User: The target is small nuclear ribonucleoprotein G.

Target sequence: MEKRLFVQLNGNRKVIGVLRGYDVFMNLVLDEAVEEKSNGEKARLGMVTIRGNSVVMLEALERI

Starting antibody Fv: VH: QVQLLESGGGLVQPGGSLRLSCAASGFTFLFQITSWVRQAPGKGLEWVSGIIDFTGTTYYADSVKGRFTISRDNSKNTLYLQMNSLRAEDTAVYYCARLPLLIVNPDDQDYWGQGTLVTVSS VL: QSVLTQPPSASGTPGQRVTISCSGSSSNIGDHFVSWYQQLPGTAPKLLIYKDNERISGVPDRFSGSKSGTSASLAISGLQSEDEADYYCSAVDESLNGLVFGGGTKLTVL

Computed backbone of the complex, before any changes:
Amino acid sequence: MEKRLFVQLNGNRKVIGVLRGYDVFMNLVLDEAVEEKSNGEKARLGMVTIRGNSVVMLEALERI
Amino acid sequence: QVQLLESGGGLVQPGGSLRLSCAASGFTFLFQITSWVRQAPGKGLEWVSGIIDFTGTTYYADSVKGRFTISRDNSKNTLYLQMNSLRAEDTAVYYCARLPLLIVNPDDQDYWGQGTLVTVSS
Amino acid sequence: QSVLTQPPSASGTPGQRVTISCSGSSSNIGDHFVSWYQQLPGTAPKLLIYKDNERISGVPDRFSGSKSGTSASLAISGLQSEDEADYYCSAVDESLNGLVFGGGTKLTVL
């Protein structure tokens, strides 16, 4: 059930985390999330919600 | 390959009940909502209900809230629609569909069954 | 009566460009992606356009989608007889907490 995702957001921001859930609006809940900011800095975010309309691209890091 | 097959349609009186089934086989994908979509004769598509397989969260159109219940039996890979208090306006072909919420892989696309006819008539 | 409004019909001749509109609100098209479905006679619908303007694999590039504000449009260039079908827009709606389809547009190729 749990999948690690690479998520590219608006503003060339990148987040990697474990998918915990989503709703019909594609709002995502990621856990163990780490963000790589546009300047290359990395931030540990823990558990975050990402609005669906902010997602530019998604990639599963391991395909089922 | 993905295959969806609906069953359980038929003729029923107003106020009656039916349970539709959708047997699924083949590949699944991460960001989908498995739905019932109906189409009355000569009319357009109406989304009825959906379930997000990943979380089990259910959704209903206002026209069916309180009367219809979507459910899933994971051991049988089968989606159900329990339809109660049926009305003439519920007459339609009911499709089972897996609809993508987000496409991650090339194979992530919509899949539909052939539909099953429900007729609600005295 | 859908919250997504489409013209009930559209027509064109082979080779022409035709557009089909889909009018919504801030609770659906304004904040959420639009999909477009084609339904050929006697068949189940099939997704053509996803995420406002992205074509599904295998869909010819003469099909295109666009969105402005709370309205969306499907354009078909180089119209062919096989394009004769019903077309539906679709989006999620926050007020209805679910998916909605537009009323549908019957496209006739003259």

Expert: All structures here, and all verdicts on whether binding rises, falls or holds, are computed rather than measured.

User: Numbering each chain sequentially, with H: for heavy, L: for light and no prefix for the target, does L:valine 92 to alanine strengthen binding?

Expert: Yes, stronger binding is predicted. In CDR-L3, L:Val92 touches Val24 and Phe25, while alanine keeps only Phe25. H:Ile33 and L:Leu99 now reach Val24, and the backbone hydrogen bond to Tyr22 passes from H:Leu30 to H:Phe31. The smaller side chain may let its neighbours settle closer. This design becomes the incumbent.

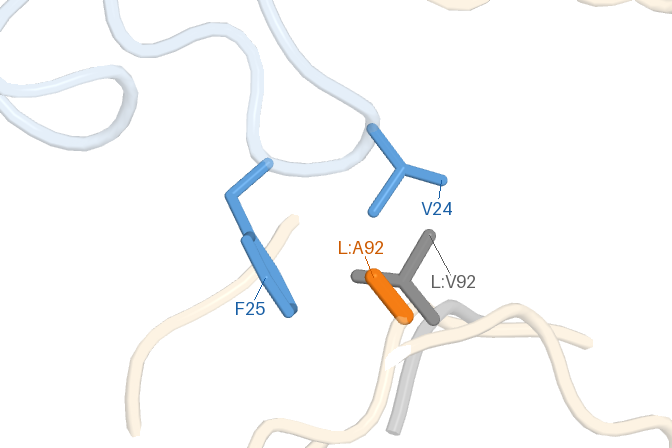
L:valine 92 to alanine beside Val24 and Phe25, with the old side chain gray, the new one orange and target residues blue. Only one of the repeated predictions is pictured each time, with dashes for its possible hydrogen bonds; the discussion ignores those that don't recur across predictions.

User: After H:leucine 30 to serine and L:glutamate 94 to serine, does binding go down?

Expert: No, it is predicted to stay level. In CDR-H1, H:Ser30 gives up leucine's contact with Leu19 and takes over the Tyr22 backbone bond from H:Phe31, while H:Phe29 gains Lys3 and Tyr22. L:Ser94 touches Phe25 as glutamate does. The gains may offset the losses, and the incumbent stays.

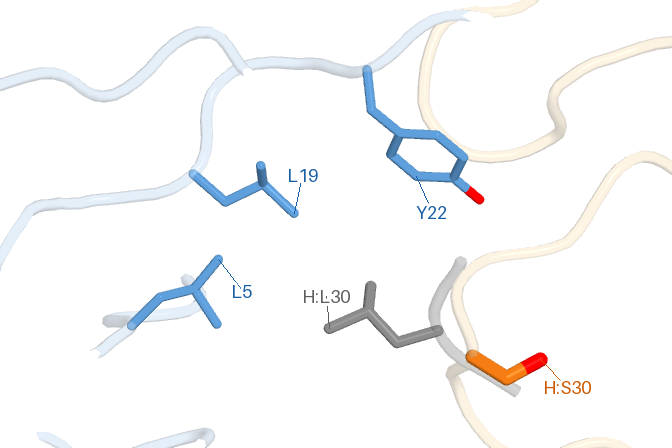
H:leucine 30 to serine, with Leu5, Leu19 and Tyr22.

User: Which way does binding move with H:isoleucine 52 to glutamate and H:valine 104 to serine?

Expert: Sharply downward in the prediction, with no reliable bound structure. In the incumbent, H:Ile52 of CDR-H2 lies against Tyr22 and Asp23, and H:Val104 of CDR-H3 grazes Leu58 and Ala60. A glutamate beside Asp23 could be repelled, though the serine may share the blame.

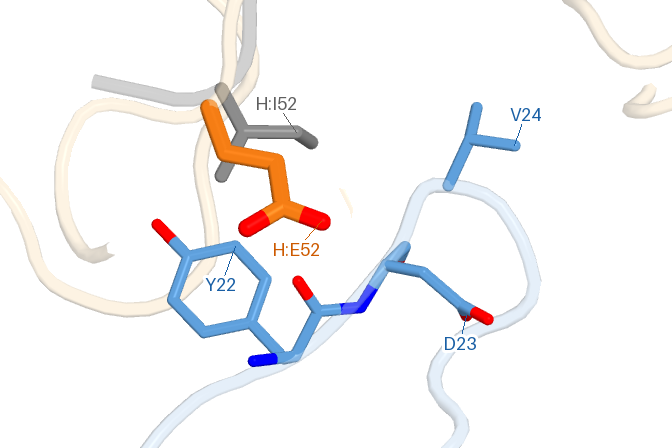
H:isoleucine 52 to glutamate, with Tyr22, Asp23 and Val24.

User: Is the design with L:aspartate 93 to isoleucine a stronger binder?

Expert: No, it is a weaker binder as modelled. Both side chains only brush Phe25, so the added hydrophobic bulk finds little to cover. The Tyr22 backbone bond shifts from H:Phe31 to H:Leu30, but the contacts do not clearly explain the decline.

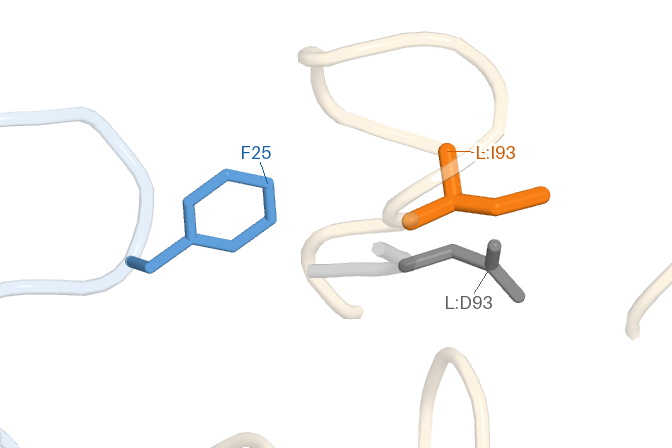
L:aspartate 93 to isoleucine, near Phe25.

User: With L:histidine 32 to methionine and L:aspartate 93 to methionine, does the antibody hold on more tightly?

Expert: Seemingly not; its predicted grip loosens. L:Met32 in CDR-L1 meets Phe25 as histidine does, and position L:93 still hardly reaches it. H:Phe31 loses Met26 and cedes its Tyr22 bond to H:Leu30. A flexible chain may suit Phe25 less than a flat ring, but the edits cannot be separated.

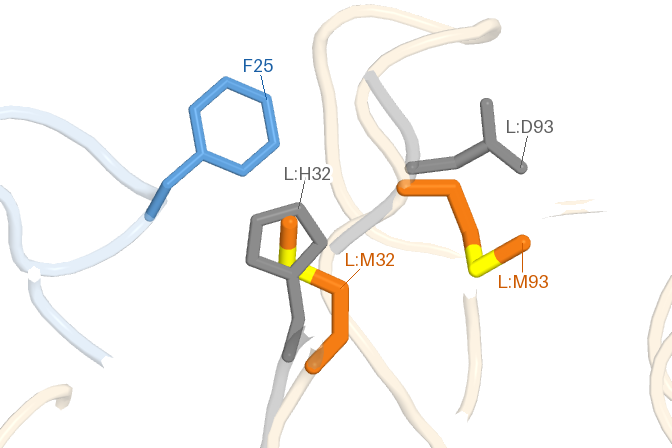
L:histidine 32 to methionine and L:aspartate 93 to methionine, around Phe25.

User: Quick check on H:valine 104 to isoleucine with L:isoleucine 56 to alanine: gain, loss or wash?

Expert: A predicted gain. Where valine skims Leu58 and Ala60, the longer H:Ile104 rests properly against Leu58, and L:Ala92 picks up Val24. Position L:56 in CDR-L2 has no lasting target contact either way. Better hydrophobic packing is a plausible cause, though neither edit is tested alone. Both enter the incumbent.

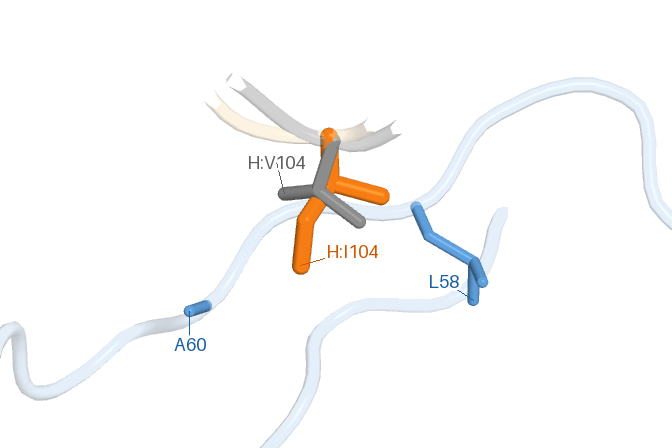
H:valine 104 to isoleucine, with Leu58 and Ala60.

User: Do H:leucine 30 to phenylalanine and H:isoleucine 104 to threonine bring stronger binding than the incumbent's?

Expert: No, predicted binding weakens greatly. H:Phe30 loses leucine's hold on Leu19 and merely grazes Lys3 and Tyr22. H:Thr104 still meets Leu58, but offers it a more polar surface. H:Phe31 also loses Leu28, and L:Ala92 loses Val24. Either an ill-fitting ring or the hydroxyl could be responsible.

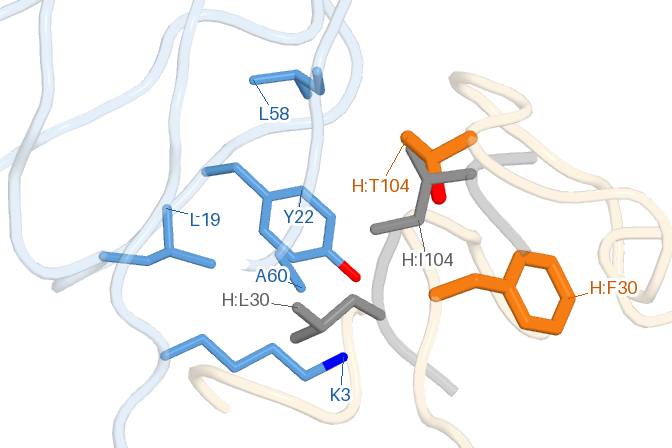
H:leucine 30 to phenylalanine and H:isoleucine 104 to threonine, with Lys3, Leu19, Tyr22, Leu58 and Ala60.

User: Does binding drop after H:proline 100 to leucine and H:asparagine 105 to proline?

Expert: Yes, it is predicted to drop steeply. Neither original residue touches the target consistently, and of the replacements only H:Pro105 brushes Leu58. L:Asp31 gains a backbone bond to Asn53, but H:Phe31 loses Met26 and L:Ala92 loses Val24. Proline restricts the backbone, so removing one and adding another may reshape CDR-H3.

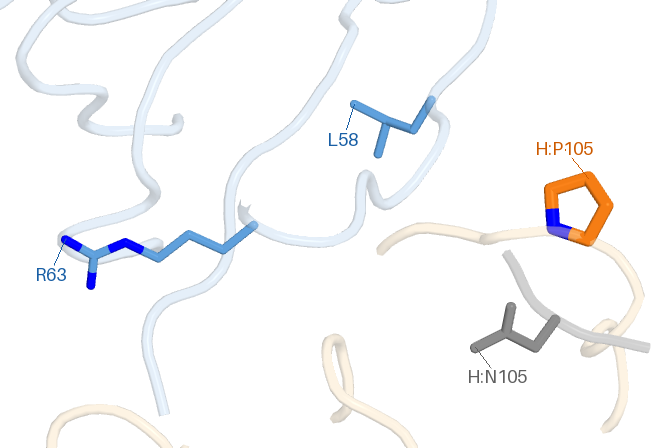
H:asparagine 105 to proline, with Leu58 and Arg63.

User: In which direction do H:phenylalanine 31 to glutamine and H:isoleucine 33 to threonine take binding?

Expert: Far downward by prediction, and no trustworthy complex emerges. In the incumbent, H:Phe31 nestles among Leu5, Leu19, Tyr22, Met26, Leu28 and Leu58, while H:Ile33 lightly touches Val24. Glutamine probably suits that hydrophobic pocket poorly, although threonine's part is unknown.

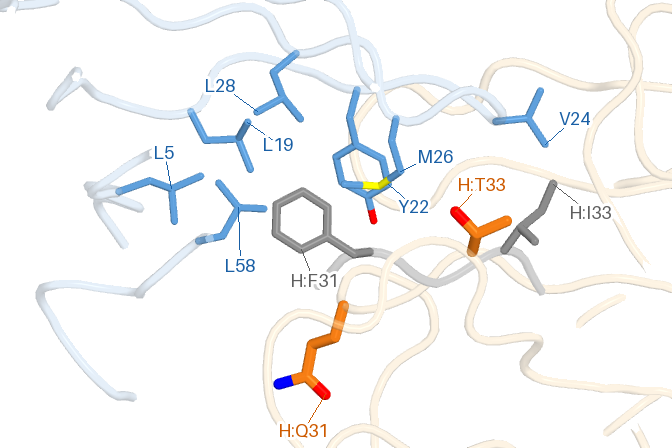
H:phenylalanine 31 to glutamine and H:isoleucine 33 to threonine, laid onto the incumbent's pose with Leu5, Leu19, Tyr22, Val24, Met26, Leu28 and Leu58.

User: Do H:phenylalanine 31 to valine and L:aspartate 93 to methionine make a stronger binder?

Expert: No, a much weaker one is expected, again without a dependable pose. Valine is hydrophobic but probably too short to span the pocket from Leu5 to Leu58 as the ring does. The other edit, at the fringe of Phe25, may contribute too.

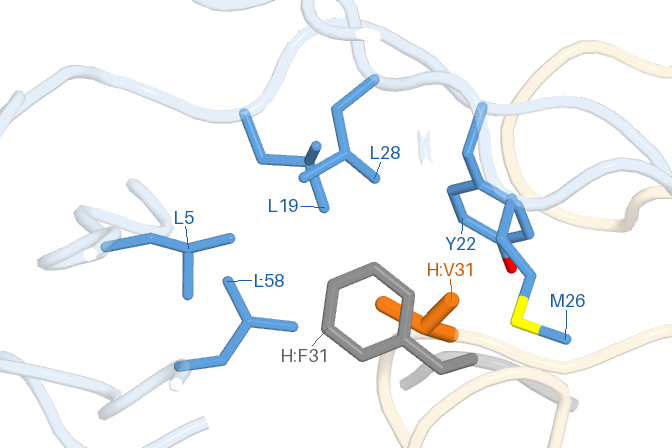
H:phenylalanine 31 to valine, with Leu5, Leu19, Tyr22, Met26, Leu28 and Leu58.

User: Is the target held more tightly with H:leucine 30 to glycine and L:aspartate 93 to asparagine?

Expert: Apparently not; the modelled hold slackens. Glycine has no side chain for Leu19, though H:Phe29 steps in there and at Lys3. H:Gly30 takes the Tyr22 backbone bond from H:Phe31, which also loses Leu28, and L:Ala92 loses Val24. L:Asn93 skims Phe25 as aspartate does. Since serine at H:30 is tolerated in an earlier pairing, glycine's flexibility or the loss of aspartate may matter more than losing leucine.

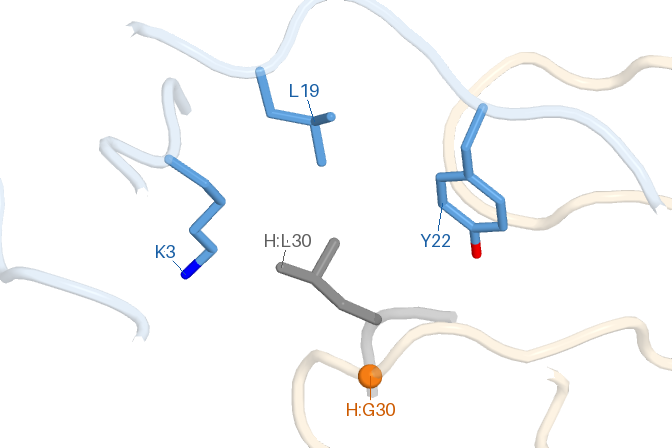
H:leucine 30 to glycine, with Lys3, Leu19 and Tyr22.

User: Gain, loss or wash for H:phenylalanine 31 to aspartate with H:isoleucine 104 to methionine?

Expert: A large predicted loss. H:Asp31 abandons the pocket and only grazes Lys3 and Tyr22, likely because burying a charge among leucines is costly. H:Met104 adds Leu5 and Ala60 to its Leu58 contact, and H:Leu102 gains Tyr22. However, H:Leu30 loses Leu19, H:Leu101 loses Met26, and L:Lys51 loses its hydrogen bond to the Val56 backbone.

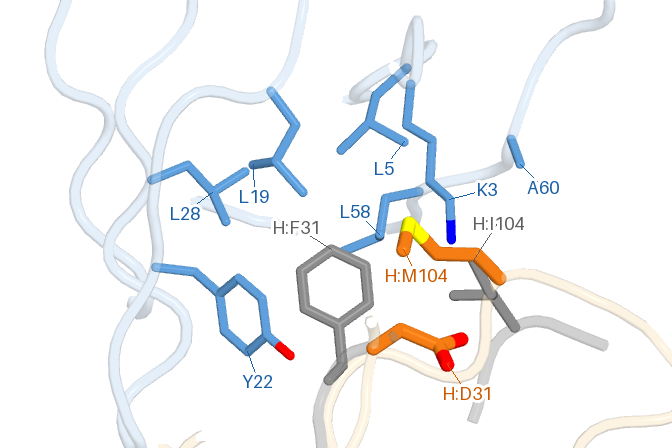
H:phenylalanine 31 to aspartate and H:isoleucine 104 to methionine, with Lys3, Leu5, Leu19, Tyr22, Leu28, Leu58 and Ala60.

User: Does stronger binding result from H:isoleucine 52 to phenylalanine and H:leucine 102 to valine?

Expert: No, computed binding weakens severely, leaving the docking uncertain. A ring may crowd Tyr22 and Asp23 where H:Ile52 fits, and valine may fall short of Met26 and Leu58, which H:Leu102 reaches. Keeping both positions hydrophobic does not appear to be enough.

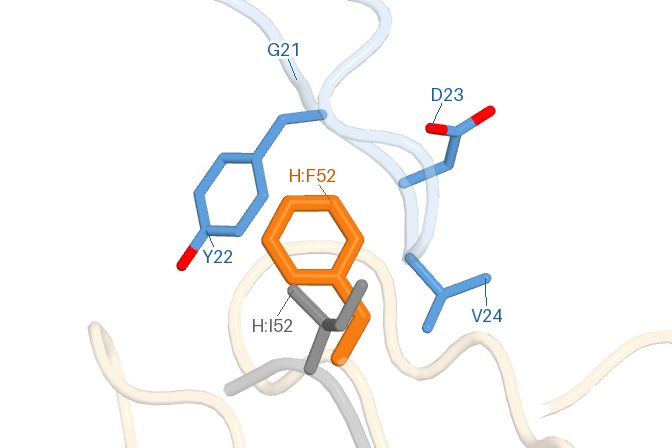
H:isoleucine 52 to phenylalanine, laid onto the incumbent's pose with Gly21, Tyr22, Asp23 and Val24.

User: Does binding fall with H:phenylalanine 54 to arginine and H:tyrosine 59 to arginine?

Expert: Yes, it is predicted to fall a long way, with no convincing bound arrangement. In the incumbent, H:Phe54 covers the strand along Leu19, Arg20, Gly21 and Tyr22, while H:Tyr59 leans on Val24 and hydrogen bonds to its backbone. The arginines remove both aromatic surfaces and could put positive charge near Arg20.

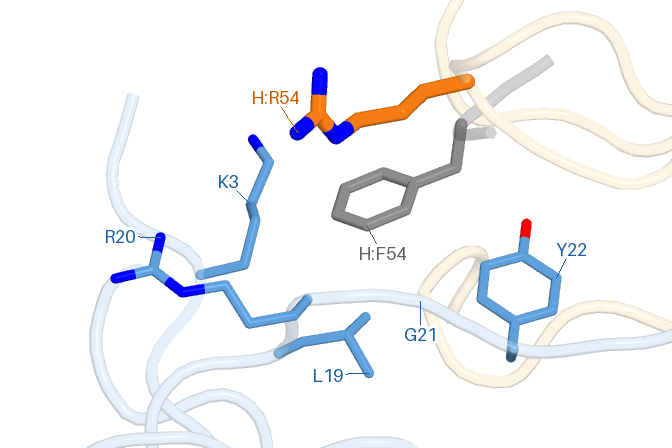
H:phenylalanine 54 to arginine, laid onto the incumbent's pose with Lys3, Leu19, Arg20, Gly21 and Tyr22.

User: Where does binding go with H:glutamine 32 to tyrosine and H:leucine 102 to tyrosine?

Expert: Upward, according to the prediction. H:Tyr102 keeps leucine's contacts with Met26 and Leu58 and adds a hydrogen bond to the Leu58 backbone. H:Tyr32 preserves glutamine's backbone bond to Tyr22. H:Ile104 shifts from Leu58 to Glu59 and Ala60, and L:Ala92 loses Val24. The new bond is a plausible reason, though either tyrosine could be helping. Both join the incumbent.

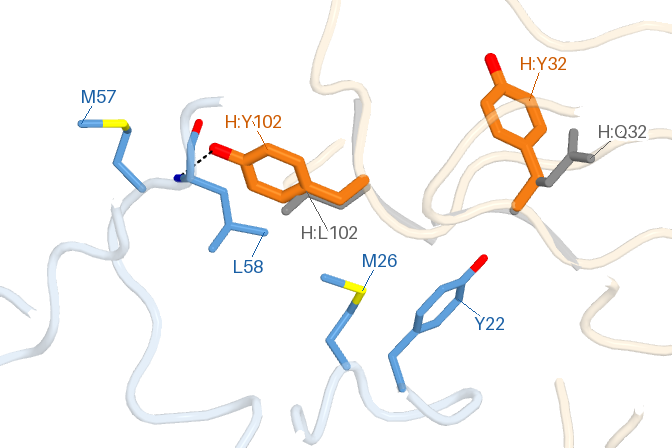
H:leucine 102 to tyrosine and H:glutamine 32 to tyrosine, with Tyr22, Met26, Met57 and Leu58.

User: Is the design with H:isoleucine 33 to aspartate and L:aspartate 93 to serine a stronger binder?

Expert: No, it is predicted to be far weaker, and cannot be placed reliably on the target. H:Ile33 now sits against Val24, where a carboxylate would probably be unwelcome. L:Asp93 only brushes Phe25, but replacing it is unfavorable even alone, so serine may also hurt.

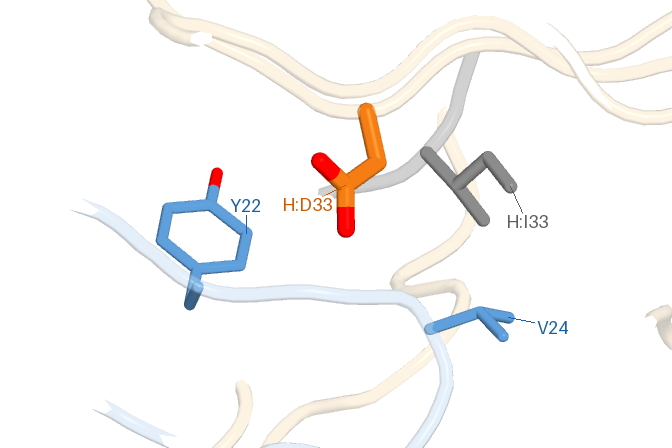
H:isoleucine 33 to aspartate, laid onto the incumbent's pose with Tyr22 and Val24.

User: Which design is best overall, and what does this target want?

Expert: The best carries L:Ala56, L:Ala92, H:Tyr32, H:Tyr102 and H:Ile104. Its modelled interface is confident, and its predicted binding is far better than the starting design's.

Final sequence: VH: QVQLLESGGGLVQPGGSLRLSCAASGFTFLFYITSWVRQAPGKGLEWVSGIIDFTGTTYYADSVKGRFTISRDNSKNTLYLQMNSLRAEDTAVYYCARLPLYIINPDDQDYWGQGTLVTVSS VL: QSVLTQPPSASGTPGQRVTISCSGSSSNIGDHFVSWYQQLPGTAPKLLIYKDNERASGVPDRFSGSKSGTSASLAISGLQSEDEADYYCSAADESLNGLVFGGGTKLTVL

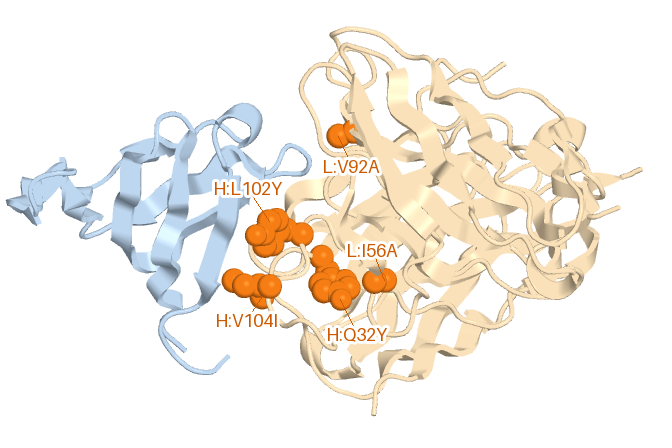
The final complex, with the target pale blue, the binder pale orange and side chains that differ from the start as orange spheres.

The predictions favor a mainly hydrophobic interface anchored by H:Phe31 in the pocket of Leu5, Leu19, Tyr22, Met26, Leu28 and Leu58. They favor keeping H:Ile52 and H:Phe54 along the Tyr22 strand, H:Ile33 and H:Tyr59 at Val24, and H:Leu101 across Tyr22, Val24 and Met26. Tyrosine at H:102 offers both a ring and a hydrogen bond at Leu58, with isoleucine at H:104 beside Glu59 and Ala60. Around Phe25, they favor a small residue at L:92 and retaining L:His32 and L:Asp93.

They disfavor smaller or polar residues at H:31, charges at H:33, H:52, H:54 and H:59, extra bulk at H:30 or H:52, and moving the CDR-H3 proline. These cautions come from paired edits, so the blame on any one position remains an inference.